Editing a nanobody against a phage tail assembly protein

The target is a phage tail assembly protein from Burkholderiaceae.

Target sequence: MNQPDEKTIPLRKPVKLGSGESEVVYDKLPLREPTAGELDKATSTGGSNIGIGITLIHLVSGLPKSAVEKLSQRDFAEANEYLAGFTDDGPTASAT

Starting nanobody, numbered sequentially rather than by an antibody scheme: EVQLVESGGGLVQAGGSLRLSCVASGITIEGDSMAWYRQPPGNERDWVATILDEFTRYADSVKGRFTVSRDNAKNTLYLQMNSLEPEDTATYYCWDDEYEIWGQGTLVTVSS

A model of the two together, with the target as the first chain:
């Protein structure tokens, strides 16, 4: 399994928060392997499977949760595919 | 009215330390994901550190030197900055992710 310990995903659609001079733009998403504690936090607070993914990406990347919520579907899916690769299952089998 | 107010910035020599505070009013910060950002003069606002409960994350440039913490009883977020370098010169902003608000900023200048 080809699973790097860290991966920075360049975003197809950069995410913007704020406006004017306080605007922050995120054009890449730095990820790494979650700890068991981060997985536990995400599953206990995320609500839905998508919400769990949002919280987990927030914890491992340091991007604001509100920024993660604005990721395009393709960028969100790529992030989750990378994070799923830390298990023996790899990418989810139901995604076909 | 919801407000975040940063303080503790100032002029410090390289190698020195500062502690920034971000006092929240109109909201309770316990349980919120919060962060520190900094904006060097003439540059973009960059992420520094994030805290959610006991989980903390740091930008590579500040790891081992900066510590984010929170005092829920005082409704205050802190950033302890040690071993300061001239490259740390910036206006520092706190961010509450639940309410999606910034503070007004506090200027830190690190001289050599």
């Amino acid at each position: 399994m080809n699973q790097p310990d860290e991966k920075t995903i360049p975003l197809r659609k950069p995410v913007k928060l704020g406006s004017g001079e306080s605007e922050v733009v995120y054009d890449k998403l730095p990820l790494r392997e979650p700890t068991a504690g981060e997985l536990d936090k995400a599953t206990s607070t995320g609500g839905s499977n998508i919400g769990i993914g949002i919280t987990l990406i927030h914890l491992v990347s340091g991007l604001p949760k509100s920024a993660v919520e604005k990721l395009s579907q393709r960028d969100f899916a790529e992030a989750n595919e990378y994070l799923a690769g830390f298990t023996d299952d790899g990418p989810t089998a139901s995604a076909t | 009215e919801v407000q975040l107010v940063e303080s503790g910035g100032g002029l410090v020599q390289a190698g020195g330390s500062l502690r920034l505070s971000c006092v929240a009013s109109g909201i309770t910060i316990e349980g919120d994901s919060m962060a520190w950002y900094r904006q060097p003069p003439g540059n973009e606002r960059d992420w520094v550190a994030t805290i959610l409960d006991e989980f903390t994350r740091y930008a590579d440039s500040v790891k081992g030197r900066f510590t984010v913490s929170r005092d829920n009883a005082k409704n205050t977020l802190y950033l302890q900055m040690n071993s300061l370098e001239p490259e740390d010169t910036a206006t520092y902003y706190c961010w509450d992710d639940e309410y999606e608000i910034w503070g007004q900023g506090t200027l830190v200048t690190v001289s050599s």

All structures and binding effects described here are computed predictions, not laboratory measurements.

1. Is W95L a gain or a loss for binding, with the starting design as the reference? Result: Seemingly neither; the prediction is a wash. In the binder's CDR3, Trp95 only grazes the target's Leu17, Pro64 and Ser66, and leucine makes no lasting contact. Elsewhere, binder Glu98 gains a salt bridge to target Lys65, while binder Glu100 settles against target Leu17 and hydrogen-bonds to the Gly18 backbone. The large ring appears dispensable, but the edit is not kept.

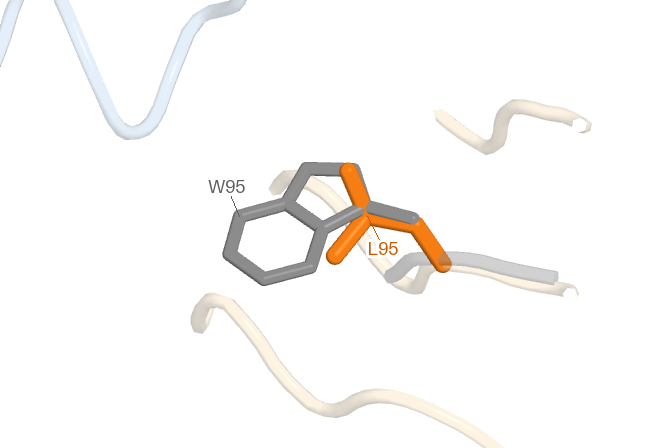
W95L, with the old binder overlaid on the new pose, the old side chain gray and the new one orange; target residues, blue in the close-ups, are too distant to appear here. Dashes in these pictures mark polar contacts in a single prediction; the description keeps to bonds found in a majority of the models.

2. Does D97E give a binder at least as good as the reference? Result: No, it is predicted to fall short. Binder Asp97, in CDR3, lies against target Pro64 and Lys65 and hydrogen-bonds to the backbone of Lys65 and Ser66, as well as to the Ser66 side chain. With glutamate, the binder cannot be placed reliably. The charge is unchanged, so the extra carbon probably pushes the carboxylate out of this network.

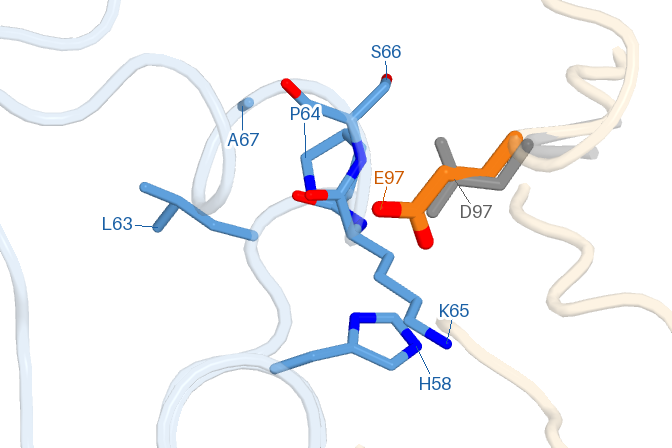
D97E overlaid on the reference pose, with target His58 and Leu63 through Ala67.

3. Would L52Q+W95D+D97Y help or hurt the interaction? Result: Hurt, by prediction. Binder Leu52, in CDR2, rests on target Lys41 and Leu59, and glutamine makes that position polar. In CDR3, a charge replaces the lightly engaged Trp95 and a bulky ring replaces the carboxylate of Asp97. No dependable pose emerges. Losing Asp97 is a plausible cause, though the three effects cannot be separated.

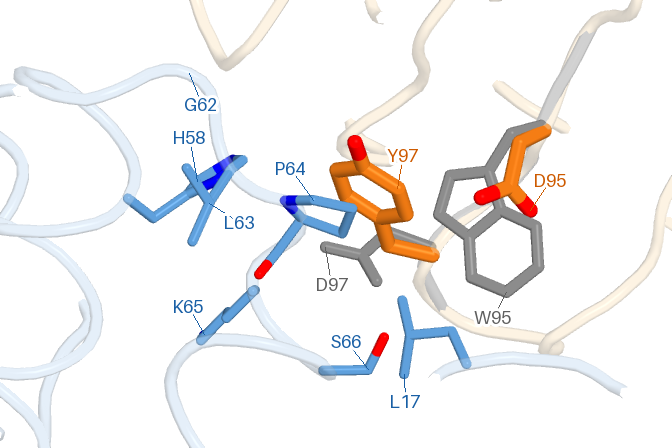
D97Y and W95D overlaid on the reference pose, near target Leu17, Pro64, Lys65 and Ser66.

4. Is the effect of L52Y on affinity positive, negative or null? Result: Positive, as modelled. Where leucine touches target Lys41 and Leu59, tyrosine lies against Lys41 and His58 and hydrogen-bonds to Lys65. The neighboring binder Asp53 also adds close contact with target Lys41. A longer side chain with a polar tip seems to suit this partly polar surface. L52Y is carried forward in the new reference.

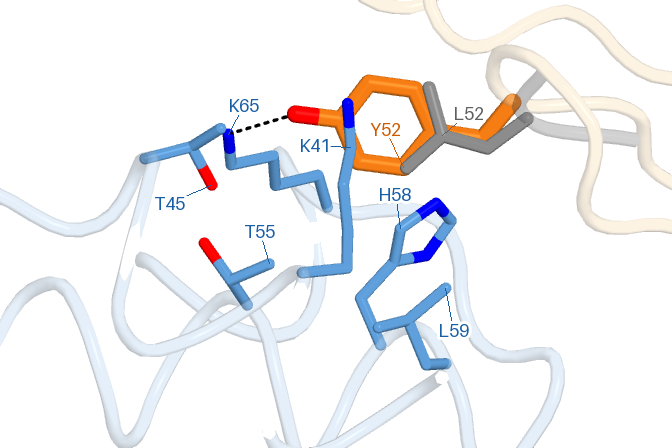
L52Y among target Lys41, Thr45, Thr55, His58, Leu59 and Lys65.

5. Does F55E+R57S+E100N undermine what the reference does well? Result: Yes, predicted binding suffers badly. In CDR2, binder Phe55 covers target Gly37, Glu38, Lys41 and Leu59, while binder Arg57 touches target Val60 and sits near the like-charged Arg32. In CDR3, binder Glu100 meets target Ser66 and forms a salt bridge with Lys70. The variant has no clear placement. Giving up the ring and the salt bridge together may be too costly, but no single edit can be blamed.

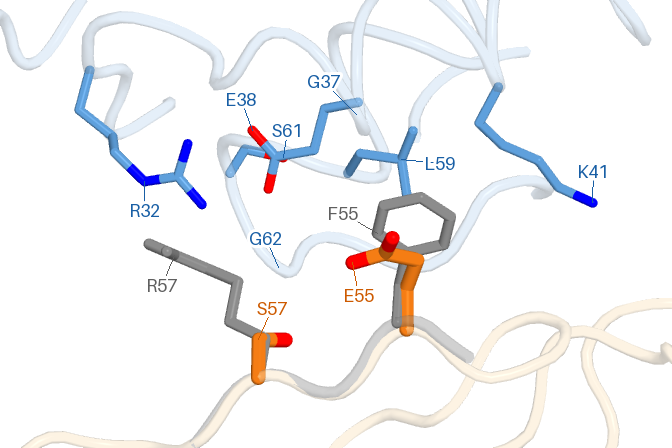
R57S and F55E overlaid on the reference pose, near target Arg32, Glu38, Lys41 and Leu59.

6. Is D53N+D97Y+E100R likely to harm binding? Result: Yes, it is predicted to be very harmful. Three acidic binder residues go at once: Asp53, paired with target Lys41; Asp97, bonded to target Lys65 and Ser66; and Glu100, paired with target Lys70. The resulting pose is uncertain. Removing acids and adding an arginine plausibly makes a poor match for a surface bearing several lysines.

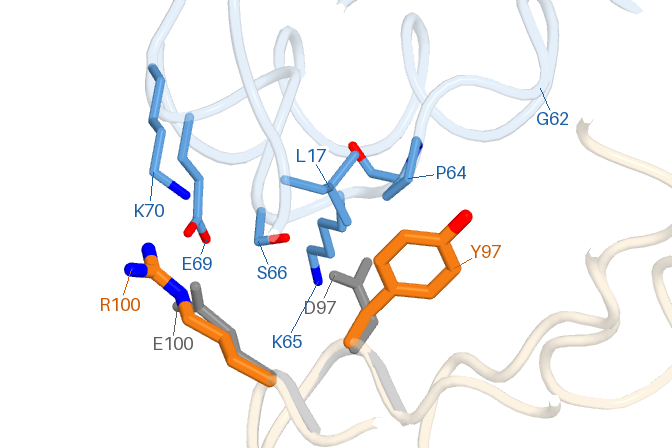
D97Y and E100R overlaid on the reference pose, near target Pro64, Lys65, Ser66 and Lys70.

7. Is S33A a gain or a loss for binding? Result: Seemingly a large loss, according to the prediction. Binder Ser33, in CDR1, touches target His58 and hydrogen-bonds to it. Alanine lacks only the hydroxyl, yet the binder no longer settles into a convincing position. This suggests that the small polar contact matters greatly in this pose.

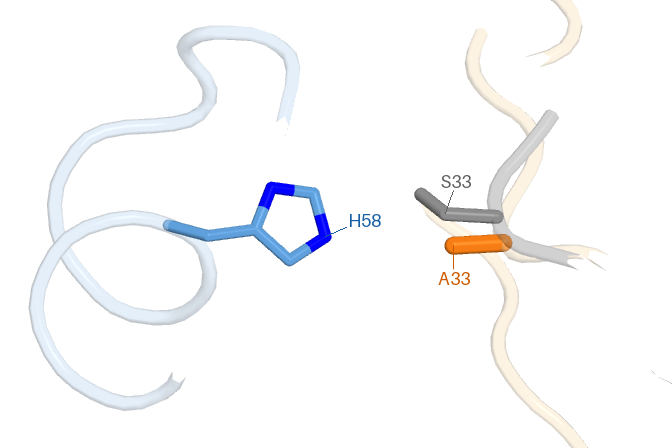
S33A beside target His58.

8. Does D97Y alone at least match the reference? Result: No, its computed binding falls far short. Binder Asp97 fits against target Pro64, Lys65 and Ser66, whereas the tyrosine variant has no trustworthy pose. Aspartate is well suited to accepting hydrogen bonds from backbone amides at the start of a helix, as it appears to do here. A large neutral ring is unlikely to do that job.

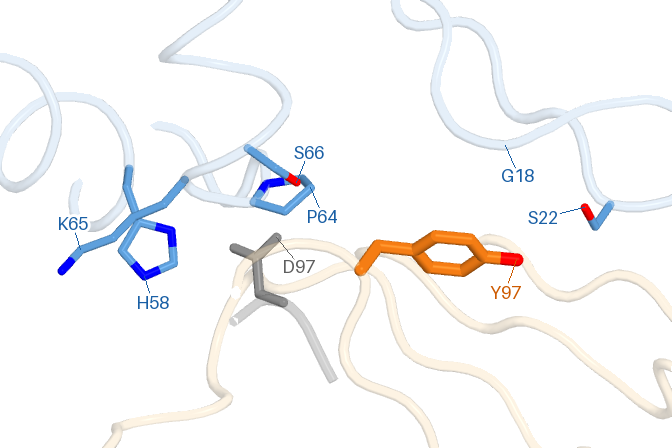
D97Y with target Gly18, Ser22, His58, Pro64, Lys65 and Ser66.

9. Would S33L+D53Q+F55K help or hurt the interaction? Result: Hurt, and severely in the model. The binder gives up the hydroxyl that bonds to target His58 and the charge that pairs with target Lys41. It also swaps the Phe55 ring for a positive charge at a site facing that same lysine. New contacts cannot be assigned reliably. Given S33A, losing the serine could be enough to explain the drop.

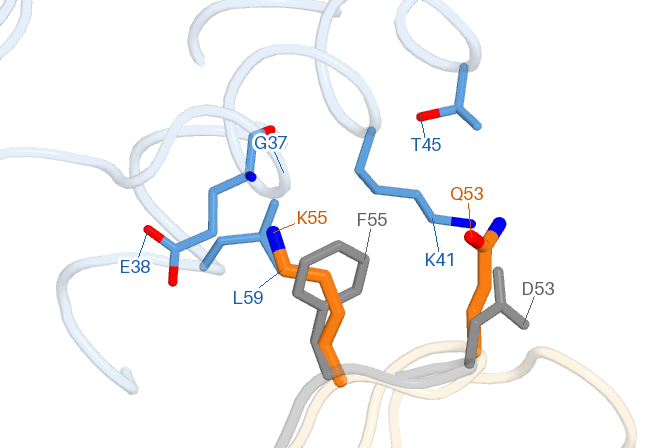
F55K and D53Q overlaid on the reference pose, near target Glu38, Lys41, Thr45 and Leu59.

10. Is the effect of Y52F+R57K+D97Y on affinity positive, negative or null? Result: Strongly negative, as predicted. Phenylalanine lacks the hydroxyl that links binder Tyr52 to target Lys65, and lysine keeps a positive charge at the position near target Arg32. The pose is unresolved. D97Y is very damaging by itself, so this variant says little about the two conservative edits.

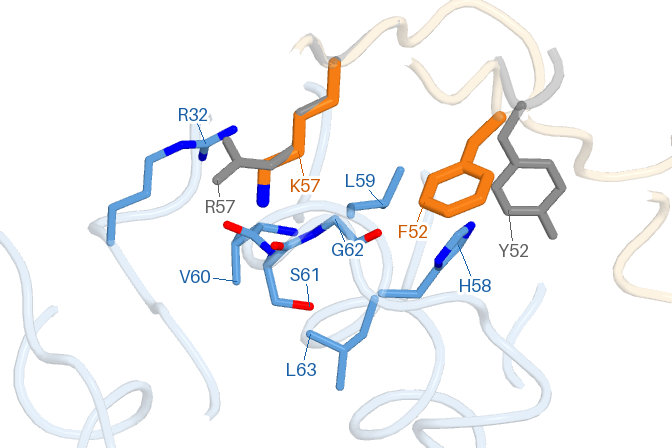
Y52F and R57K overlaid on the reference pose, with target Arg32 and His58 through Leu63.

11. Does S33N+F55I+E100I undermine the strengths of the reference? Result: Yes, modelled binding is far weaker. The edits enlarge the binder's serine beside target His58, replace its ring over target Gly37 and Glu38 with a branched chain, and remove its charged partner for target Lys70. No arrangement is predicted with confidence. The outcome fits a need for Ser33 without isolating it.

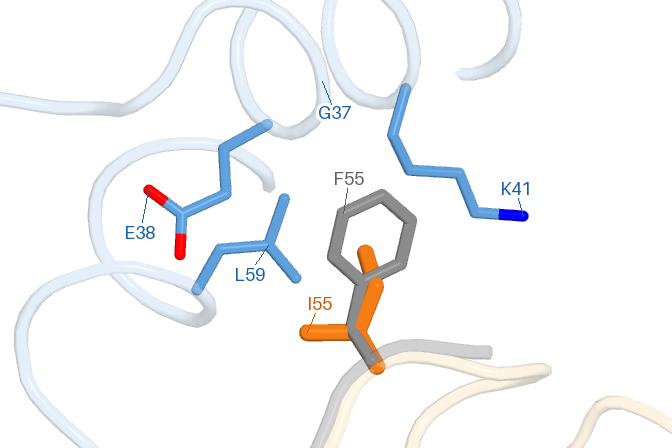
F55I overlaid on the reference pose, with target Gly37, Glu38, Lys41 and Leu59.

12. Is S33R+Y52H+R57E likely to be harmful? Result: Yes, a large loss of binding is expected. Glutamate at binder position 57 could in principle complement target Arg32. However, arginine is far larger than the serine against target His58, and histidine may not reach target Lys65 as Tyr52 does. With no reliable pose, crowding at position 33 remains an inference.

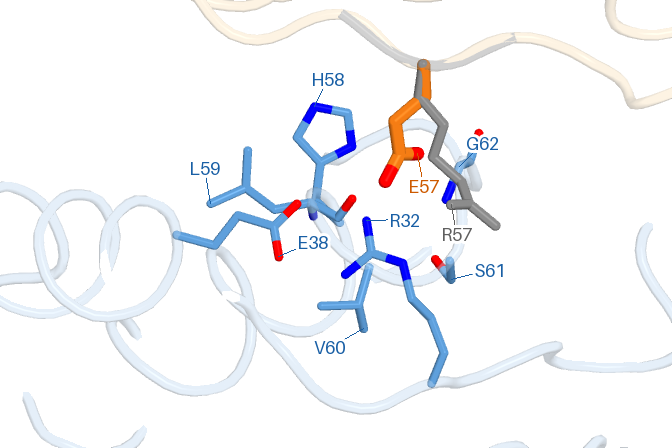
R57E overlaid on the reference pose, near target Arg32, Glu38, Leu59 and Val60.

13. Is R57N a gain or a loss for binding? Result: Seemingly a gain, in the model. Binder Arg57 touches target Val60 but brings its positive charge close to target Arg32. The shorter, neutral asparagine hydrogen-bonds to the backbone of target Leu59 instead. Both the relief of repulsion and the new bond probably contribute. Earlier variants that remove this arginine carry other edits, which may mask any benefit. The reference now holds L52Y+R57N.

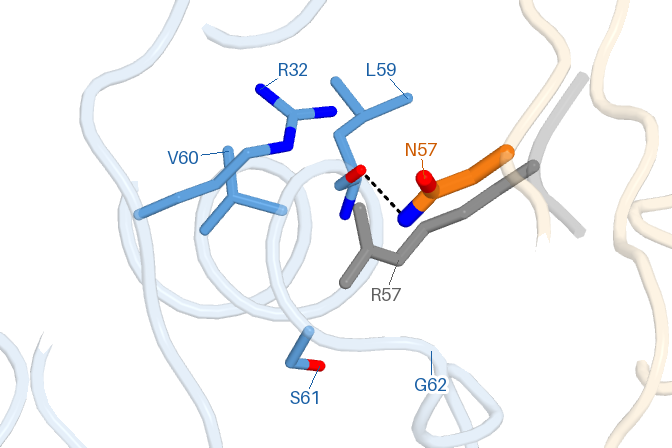
R57N with target Arg32 and Leu59 through Gly62.

14. Is Y52M+F55D+W95L at least as good as the reference? Result: Yes, it surpasses it by a wide predicted margin. Binder Tyr52 rests on target Lys41 and His58, whereas Met52 lies against Lys65. Binder Asp55 gives up the broad contact of phenylalanine and only brushes target Thr45. Binder Leu95 meets target Pro64, as tryptophan does in the reference. The whole binder also shifts. Its framework Tyr37 trades a hydrogen bond to target Tyr26 for one to the Gly62 backbone and gains contact with Pro64. Framework Glu44 forms a salt bridge with target Lys28, while binder Ser33 leaves target His58. The gain may come from this new seating, and no single edit can take the credit. All three enter the reference.

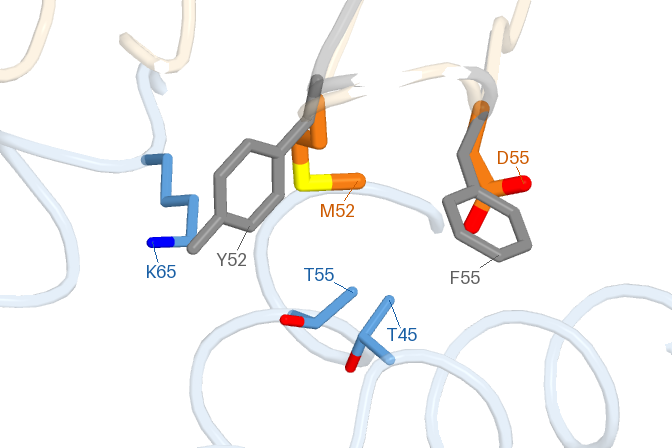
Y52M and F55D, with the old binder overlaid on the new pose, beside target Thr45, Thr55 and Lys65.

15. Would S33A help or hurt in this shifted pose? Result: Hurt, by prediction, though less sharply than before. Binder Ser33 now only skims target Lys65, and alanine has no consistent contact. Binder Glu100 gains contact with target Ser66 but loses its backbone hydrogen bond to Gly18. The smaller penalty fits the absence of a His58 bond to lose, although the serine's own contacts do not explain why it still matters.

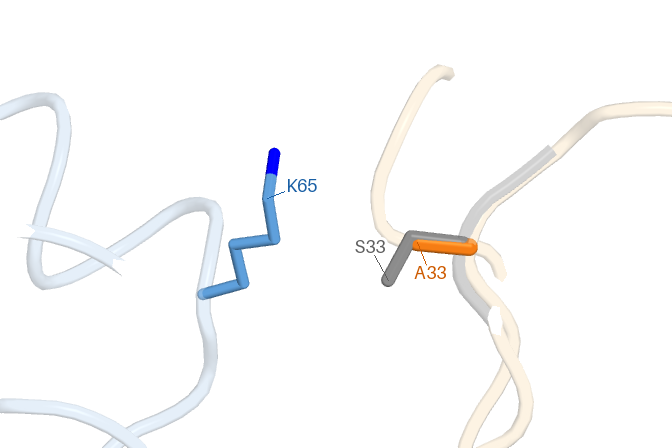
S33A beside target Lys65.

16. Is the effect of L95A on affinity positive, negative or null? Result: Negative, with a large computed loss. Binder Leu95 sits against target Pro64, and trimming it to alanine leaves no well-defined pose. Leucine can stand in for tryptophan here, but a lone methyl group is probably too small to maintain the nonpolar contact with the proline.

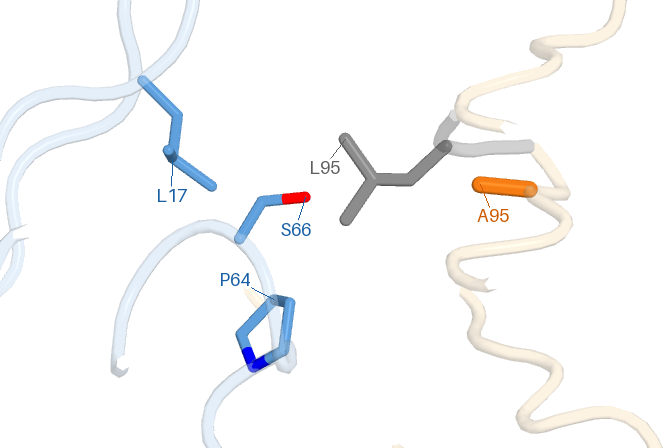
L95A with target Leu17, Pro64 and Ser66.

The best design overall is variant 14. It differs from the start by L52M+F55D+R57N+W95L and is predicted to bind far better, with a confidently modelled interface.

Final sequence: EVQLVESGGGLVQAGGSLRLSCVASGITIEGDSMAWYRQPPGNERDWVATIMDEDTNYADSVKGRFTVSRDNAKNTLYLQMNSLEPEDTATYYCLDDEYEIWGQGTLVTVSS

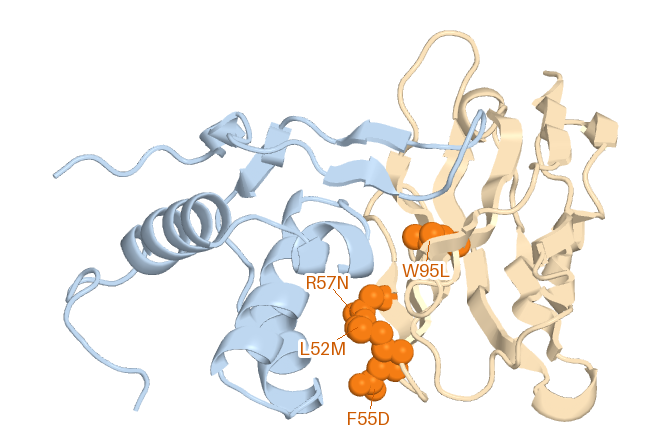
The final complex, with the target pale blue, the binder pale orange and the side chains that differ from the start as orange spheres.

What does this target want from a binder? The predictions favor precisely placed acids in CDR3. Aspartate at binder position 97 bonds to target Ser66, and neither glutamate nor tyrosine replaces it in the earlier pose. Binder Glu100 pairs with target Lys70, and framework Glu44 with target Lys28, though neither is tested alone.

They also favor a hydrophobic side chain of about leucine's size or larger at binder position 95, joining framework Tyr37 and Trp102 around target Pro64. Binder Trp47 and Thr50 cover target His58. In CDR2, neutral asparagine is preferred to arginine at 57, ending up against target Lys41 and Leu59. At binder position 52, tyrosine improves on leucine, while Met52 and Asp55 are supported only as a set with Leu95.

The modelled outcomes argue against lengthening Asp97 or making it aromatic, shrinking position 95 to alanine, keeping a positive charge near target Arg32, and removing the hydroxyl of binder Ser33, even when that serine makes little direct contact.